The starting design was a 122-residue nanobody directed at a bacterial sulfur carrier for the synthesis of hydroxyethylthiazole phosphate.

Target sequence: MRQERDGMQVKLNGKLVKLDAVGTVAELLEQRNLRATLVAVEQNGTIVPRAEFDRRAIRDGDELEIVHFVGGG

Starting design: QVQLQESGGGLVQAGGSLRLSCAASGRTSSIDAMGWFRQAPGKEREFVAAVIWRKGRTYNADSVKGRFTISRDNAKNTVSLQMNSLKPEDTAVYYCAAYENPYIDDDITAYWGQGTQVTVSS

In silico complex, binder last:
Amino acid sequence: MRQERDGMQVKLNGKLVKLDAVGTVAELLEQRNLRATLVAVEQNGTIVPRAEFDRRAIRDGDELEIVHFVGGG
Amino acid sequence: QVQLQESGGGLVQAGGSLRLSCAASGRTSSIDAMGWFRQAPGKEREFVAAVIWRKGRTYNADSVKGRFTISRDNAKNTVSLQMNSLKPEDTAVYYCAAYENPYIDDDITAYWGQGTQVTVSS
């Protein structure tokens, strides 16, 4: 059960993960130093368009699938 | 390890079509995704399209959306890239990629083919 902003938990790629100081998809990607053009994001079964990354909120209990297509060998 | 073999490249006129294929062999049971990148002379390698095994989801770069379709052969570790309405700007070496654990926060392993040349003449 979600209770607080701190200690937010999501199911990231099948694993329970605590997220800290993250409000949007773009902020999560920035924390991990990921280029938006090289990731694919699904939130609760729905593809998040790249144009929405900076305004798409992440909430406690979300299911996220985030894949990184590494391009540099 | 995993070996990737591309096929289907060549010379085609603008407006034409080509179909690229990539077959994975070796220790393929750990592959979670396959896809395509391309590199034109003087440019960095750019993402083209990919398919994720778990859900069968496909992803395309904006520059090829509506023209290129990636598909997976469910009986094989093979992906194909159908390229329609080809433009001279699509001229590049196309590289197949296969990924183990392509998920963020995991150790990603990528395998690459040798590349296949696609040349689109005007």

Every structure and every conclusion about binding here came from computation rather than measurement. Numbering runs sequentially along each chain, not by an antibody scheme.

The binder gathered Phe37, Phe47, Ala50, Ile52, Tyr59 and Tyr99 around the target's Phe69. In CDR2, Arg54, Lys55 and Arg57 formed salt bridges with an acidic patch, target Glu42 and Glu65. CDR3 ran along target residues 66 to 70, with backbone hydrogen bonds from Pro102 and Ile104, while its Asp105 and Asp106 paired with target Arg32 and Lys15.

## Design 1

The combination p.Ile52Tyr/p.Tyr59Arg/p.Tyr99Phe was predicted to bind far worse than the start. All three original side chains had touched target Phe69, and Tyr99 had also hydrogen-bonded to the backbone of target Val70. Added bulk and charge may have disrupted this cluster, but no reliable pose emerged to show how.

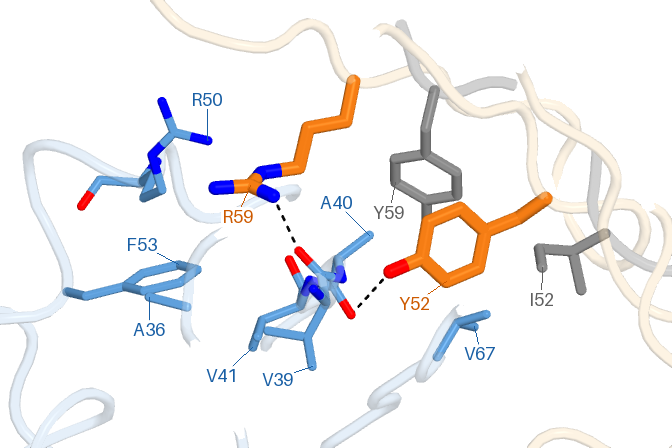
Close-up of p.Ile52Tyr/p.Tyr59Arg near target Val39, Ala40 and Val67, with old side chains gray, new ones orange and target residues blue. In every panel, a dashed line is a polar contact in that particular model; only those that persist from model to model count as bonds in the text.

## Design 2

Also made from the start, p.Tyr103Glu/p.Ile108Val ranked far worse. Tyr103 had rested against target Asn13 and Val67, and Ile108 against target His68 and Val70. Both replacements offered less nonpolar surface, a possible cause, though the variant's placement was uncertain.

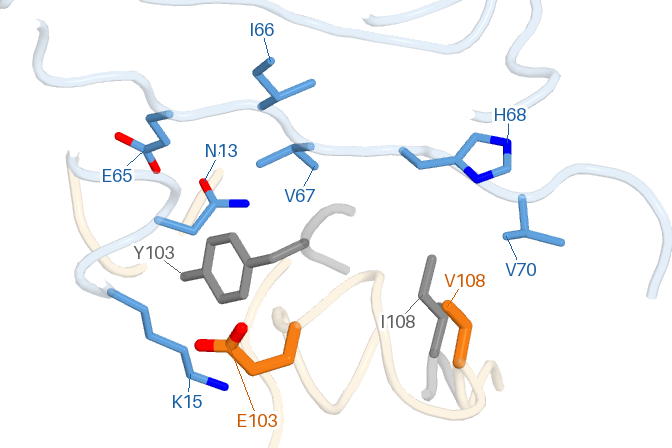
The p.Tyr103Glu/p.Ile108Val variant laid onto the earlier pose, with target Asn13, Val67, His68 and Val70.

## Design 3

The substitutions p.Tyr59Phe/p.Tyr99Ser/p.Tyr103Asn were expected to reduce affinity. The pose shifted, and Phe59 left target Phe69 for the surface around Ala40, Ile47 and Val67. Ser99 lost the bond to target Val70, and Asn103 only grazed the target. New framework contacts apparently did not compensate, and the start stayed best.

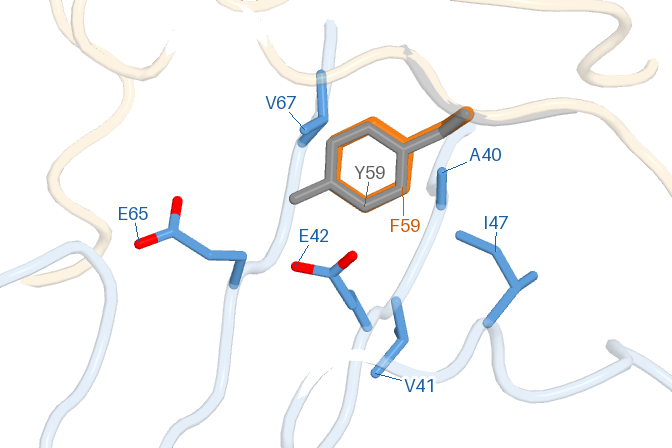
Position 59 in p.Tyr59Phe, the old binder laid onto the new pose, with target Ala40, Glu42, Ile47 and Val67.

## Design 4

The pair p.Ala33Thr/p.Tyr99Lys was predicted to be beneficial and became the best design so far. Thr33 reached target Phe69, where alanine had made no lasting contact. Lys99 gave up target Val70 but lay along His68 and Phe69 and hydrogen-bonded to His68, as suits a long nonpolar stem with a polar tip. The pose shifted, bringing binder Phe47 off Phe69 and onto target Thr37, Leu38 and Val39. Neither substitution could be credited alone.

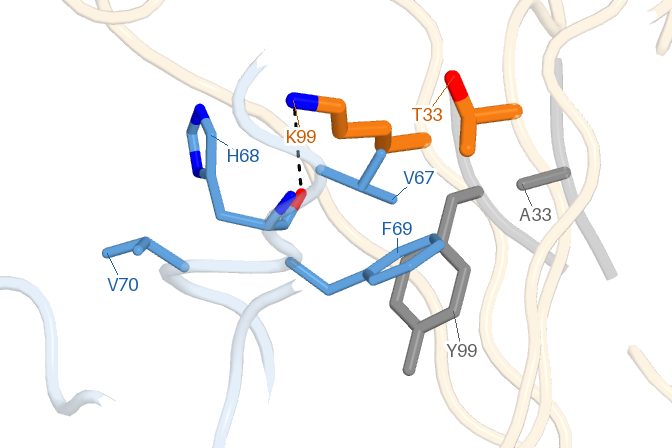
The substitutions p.Ala33Thr/p.Tyr99Lys beside target His68, Phe69 and Val70.

## Design 5

Built on design 4, p.Gly35Tyr/p.Arg54Ser/p.Ala110Gln was predicted to be strongly deleterious. Gly35 had skimmed target Phe69, Ala110 had skimmed the target's tail, and Arg54 had paired with target Glu65. Crowding or the missing charge could explain the result, but the model gave no trustworthy pose.

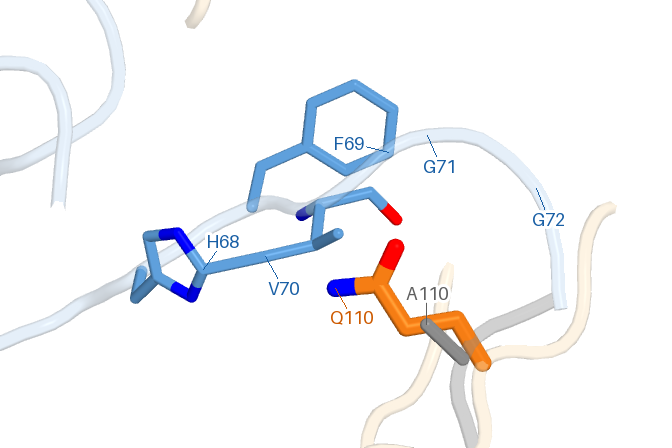
The p.Ala110Gln site with target Phe69, Val70, Gly71 and Gly72.

## Design 6

With p.Ala98Phe/p.Lys99Leu/p.Pro102Val, the binder ranked far below design 4 and could not be placed reliably. Ala98 had only brushed target Phe69. Leucine could not reproduce the Lys99 hydrogen bond to target His68, and losing proline may have loosened the backbone that bonded to target Asn13.

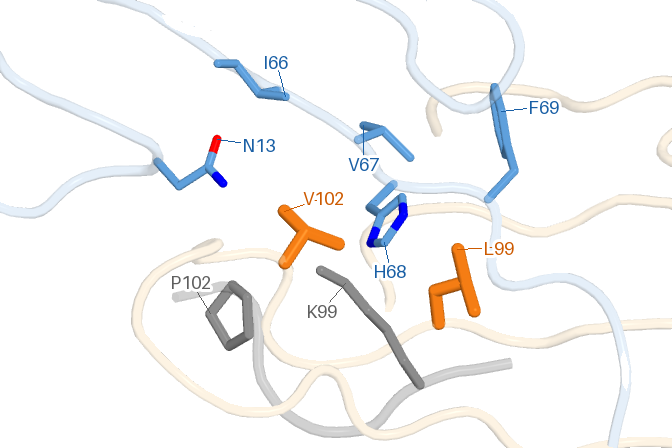
A view of p.Lys99Leu/p.Pro102Val with target Asn13, His68 and Phe69.

## Design 7

The pair p.Arg57Trp/p.Tyr103Phe was expected to reduce affinity sharply. Arg57 had paired with target Glu42, bonded to the Gly45 backbone and touched Ile47, while Tyr103 had leaned on target Lys15. Tryptophan cannot form a salt bridge, a plausible cost, although the new pose was unresolved.

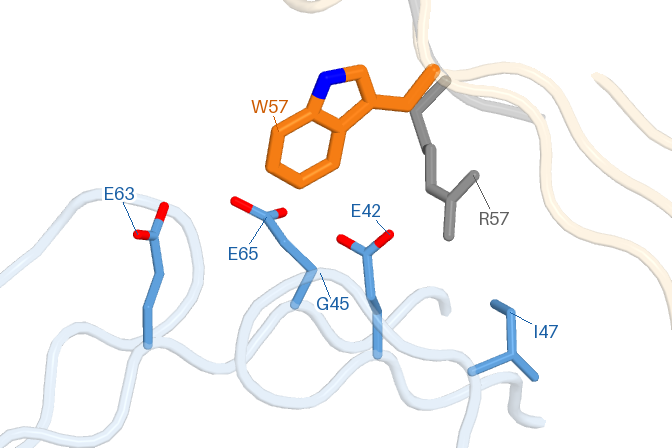
The p.Arg57Trp site facing target Glu42, Gly45 and Ile47.

## Design 8

The set p.Lys99Leu/p.Pro102Gly/p.Tyr103Val was predicted to bind far worse, with no dependable pose. It altered the residues that had held target His68, Asn13 and Lys15, respectively. Glycine in place of proline probably also made CDR3 more flexible and harder to order.

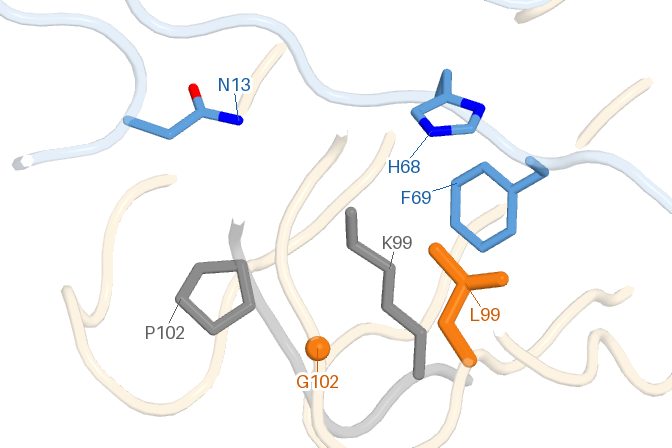
Close-up of p.Lys99Leu/p.Pro102Gly with target Asn13, His68 and Phe69.

## Design 9

The substitutions p.Lys55Arg/p.Asp105Gly ranked worse than design 4. Arg55 reproduced the lysine's salt bridges to target Glu42 and Glu65, while Gly105 gave up the one to target Arg32. That was the visible loss, but the paired change did not establish it as the cause.

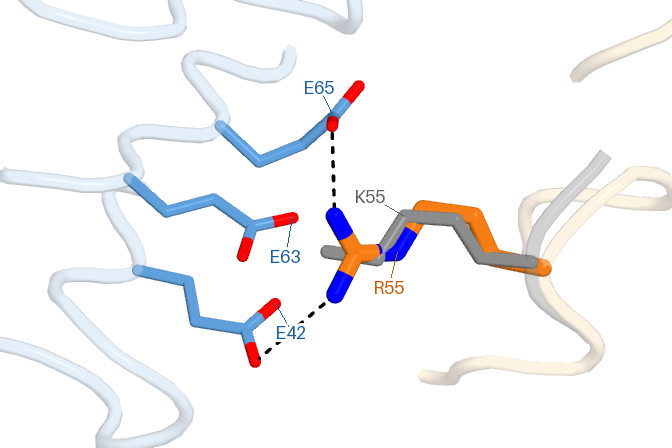
The p.Lys55Arg site beside target Glu42, Glu63 and Glu65.

## Design 10

Next, p.Gly35Glu/p.Ile52Leu was predicted to be highly deleterious. Ile52 had touched target Glu65 and Val67, and leucine changed only its shape. Glutamate put bulk and charge where Gly35 had bordered target Phe69, which seemed the harsher change, though no credible pose confirmed this.

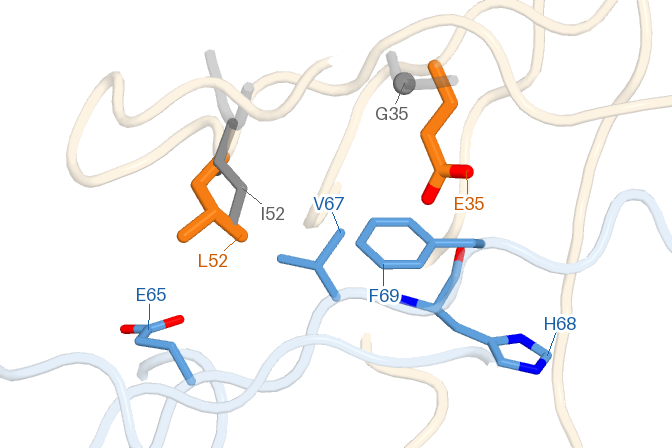
The substitutions p.Gly35Glu/p.Ile52Leu near target Glu65, Val67 and Phe69.

## Design 11

The neighboring substitutions p.Met34Tyr/p.Gly35Val ranked far worse and left the pose undetermined. Both original residues had made only glancing contact with target Phe69. Tyrosine, glutamate and valine at 35 had now all accompanied large losses, suggesting that glycine left room for that ring.

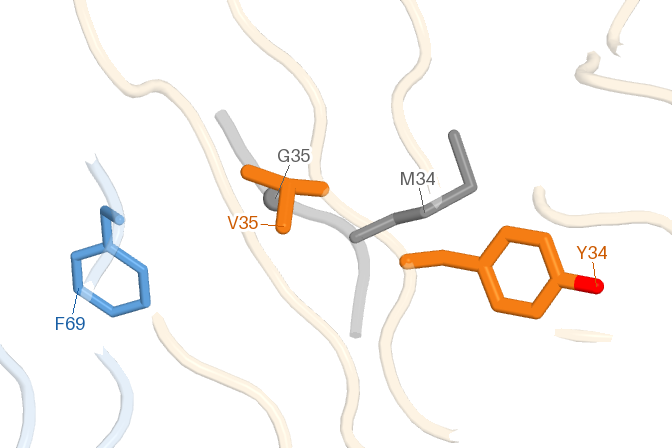
A view of p.Met34Tyr/p.Gly35Val with target Phe69.

## Design 12

The pair p.Ala50Ser/p.Tyr103Arg was expected to reduce affinity greatly. Ser50 lost alanine's contact with target Phe69 and only brushed Val67. Arg103 brought a positive charge close to target Lys15, where tyrosine had nestled, probably causing repulsion. Binder Asp62 also left target Pro49.

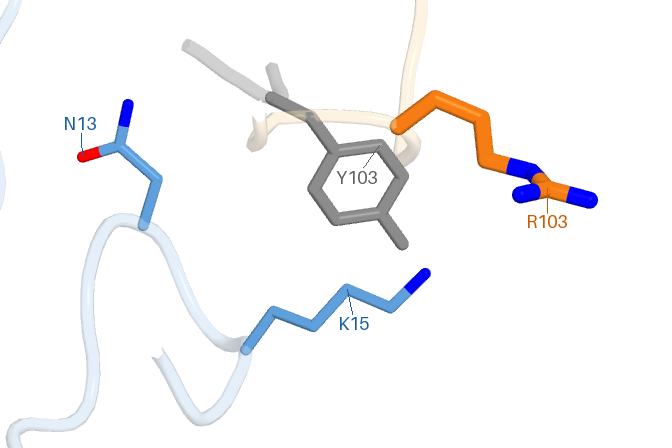
The p.Tyr103Arg site with target Asn13 and Lys15.

## Design 13

With p.Tyr59Phe/p.Ala110Glu, the binder was predicted to bind worse than design 4. Glu110 turned a faint contact into packing on target Phe69 and Val70 and hydrogen bonds to the tail's backbone. Phe59 kept tyrosine's packing but lost its hydrogen bond to target Glu42. That loss, or the cost of burying a glutamate, may have outweighed the gains.

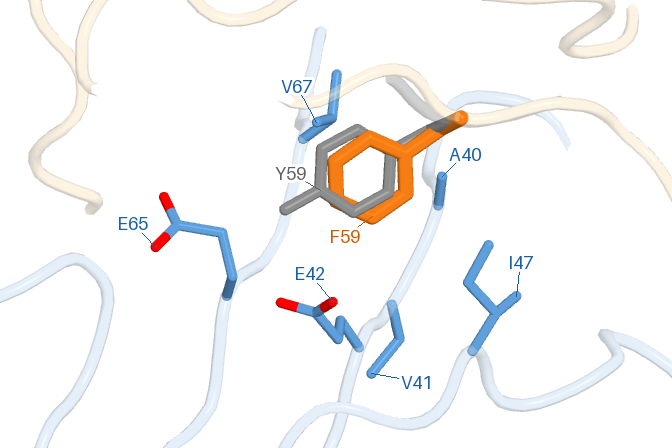
Close-up of p.Tyr59Phe with target Ala40, Glu42, Ile47 and Val67.

## Design 14

The combination p.Tyr59Phe/p.Ala97Val ranked far worse. Again the bond from position 59 to target Glu42 disappeared. Val97 touched target Phe69 as alanine had, and binder Phe47 lost target Val39. The branched valine may have fitted poorly, but the contacts did not explain the size of the drop.

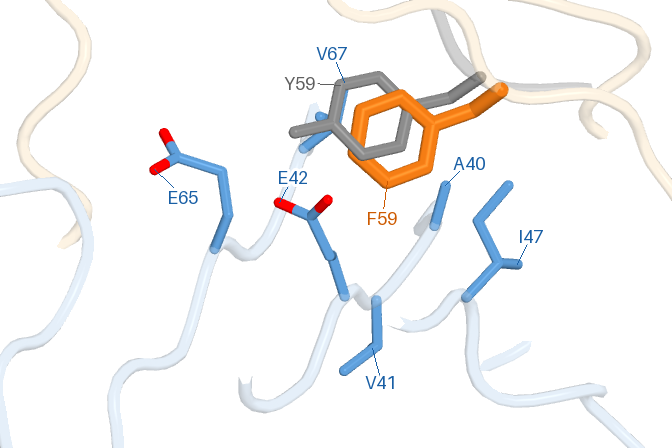
The p.Tyr59Phe site among target Ala40, Val41, Glu42 and Val67.

## Design 15

In CDR2, p.Arg54Ile/p.Arg57Trp was predicted to be severely deleterious, and no convincing pose was found. The arginines had paired with target Glu65 and Glu42, respectively. Hydrophobic replacements presumably suited this acidic patch poorly.

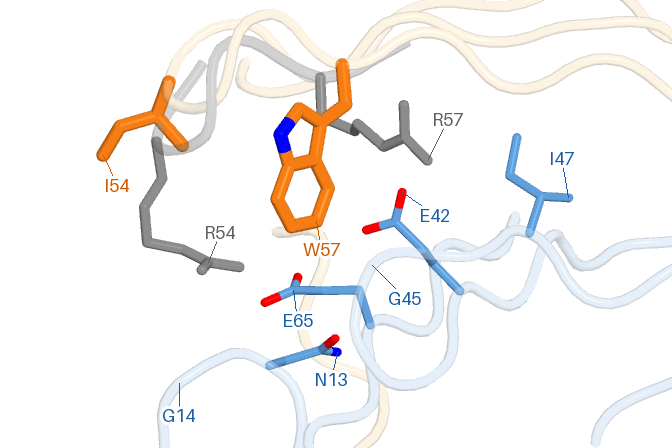
The substitutions p.Arg54Ile/p.Arg57Trp near target Glu42, Gly45 and Glu65.

## Design 16

The set p.Arg54Lys/p.Tyr103Pro/p.Asp105Tyr was expected to reduce affinity. Although still positive, Lys54 did not hold target Glu65. Pro103 and Tyr105 only grazed target Lys15, and the salt bridge to target Arg32 vanished. Binder Pro102 also lost its bond to target Asn13, so the losses were widely spread.

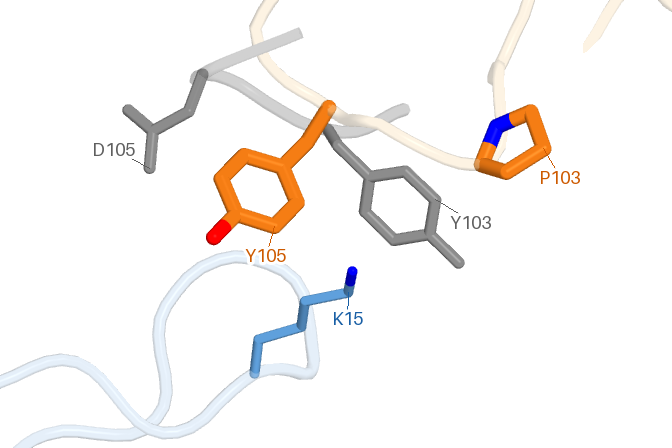
A view of p.Tyr103Pro/p.Asp105Tyr with target Lys15, the old binder laid onto the new pose.

## Design 17

The combination p.Ala50Gly/p.Ile52Arg/p.Ile108Thr was predicted to bind better, replacing design 4 as the best design so far. Arg52 kept isoleucine's contact with target Val67 while adding a salt bridge to Glu65 and a hydrogen bond to the Ile66 backbone. Gly50 and Thr108 made no lasting contacts, giving up target Phe69 and a light touch on Val70.

Binder Arg54 and Lys55 lost salt bridges to the acidic patch, while Pro102 gained a backbone bond to target His68. Arginine's match to a site both nonpolar and acidic was an attractive explanation, but it was not tested alone.

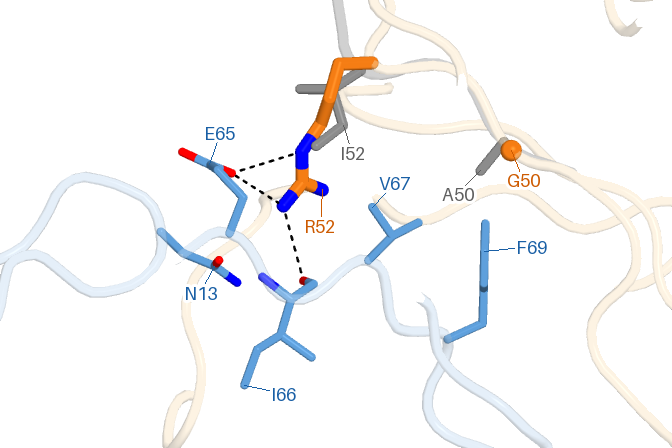
Close-up of p.Ala50Gly/p.Ile52Arg with target Glu65, Ile66, Val67 and Phe69.

## Design 18

Made from design 17, p.Arg57Ser/p.Tyr103Asn ranked far worse. Serine lost the salt bridge to target Glu42, and asparagine scarcely reached target Lys15. Binder Tyr59 and Pro102 also lost their bonds to target Glu42 and His68. A pairing of binder Lys55 with target Glu65 apparently could not make up for this.

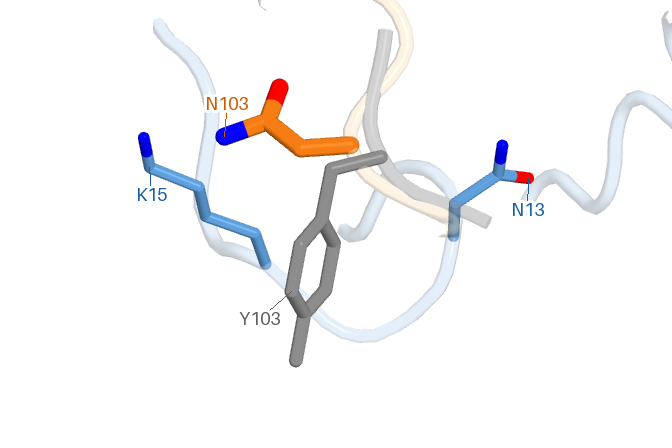
The p.Tyr103Asn site beside target Asn13 and Lys15.

## Design 19

The pair p.Asp105Gly/p.Thr109Gln was expected to enhance affinity over design 17 and was kept. Gly105 surrendered the salt bridge to target Arg32, and Gln109 lightly touched target Gly71 and Gly73, where threonine had made no steady contact. These contacts did not explain the gain. Since p.Asp105Gly had also appeared in design 9, which ranked worse, its effect may have depended on context.

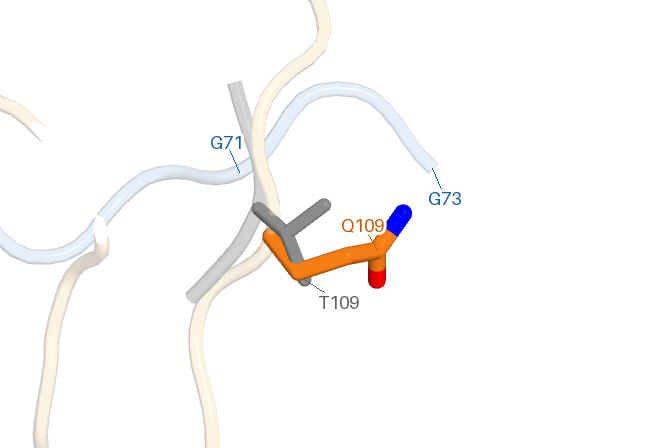
Close-up of p.Thr109Gln with target Gly71 and Gly73.

## What the predictions favored

Design 19 was the best overall, predicted to bind far better than the start through a confidently modelled interface. It carried p.Ala33Thr/p.Ala50Gly/p.Ile52Arg/p.Tyr99Lys/p.Asp105Gly/p.Ile108Thr/p.Thr109Gln.

Final design: QVQLQESGGGLVQAGGSLRLSCAASGRTSSIDTMGWFRQAPGKEREFVAGVRWRKGRTYNADSVKGRFTISRDNAKNTVSLQMNSLKPEDTAVYYCAAKENPYIGDDTQAYWGQGTQVTVSS

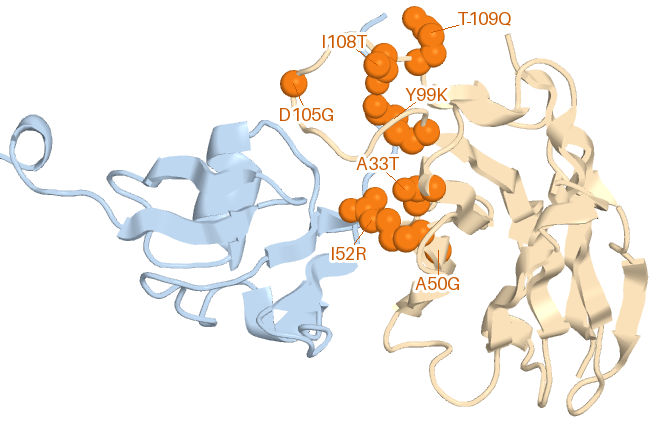
The final complex, with the target pale blue, the binder pale orange and side chains that differ from the start as orange spheres.

The predictions favored a close-fitting pocket for target Phe69, lined by binder Thr33, Phe37, Phe47, Ala97 and Lys99, with glycine kept at 35. At the acidic patch they favored Arg52 against target Glu65, and Arg57 and the Tyr59 hydroxyl against target Glu42.

In CDR3, the favored arrangement had Pro102 bonding through its backbone to target Asn13 and His68, Tyr103 resting on target Lys15, and hydrophobic Ile104 against target Leu12, Leu34 and Ile66. Thr108 paired backbones with target Gly72. The framework contributed too, with Phe47 along target residues 37 to 40 and Glu44 paired with target Arg35.

The predictions argued against a side chain at 35, losing the charge at 57 or the hydroxyl at 59, replacing Pro102, and exchanging Tyr103, particularly for a positive residue beside target Lys15. The salt bridge to target Arg32, by contrast, appeared dispensable. Because substitutions always came in groups, these preferences remained inferences from recurring patterns.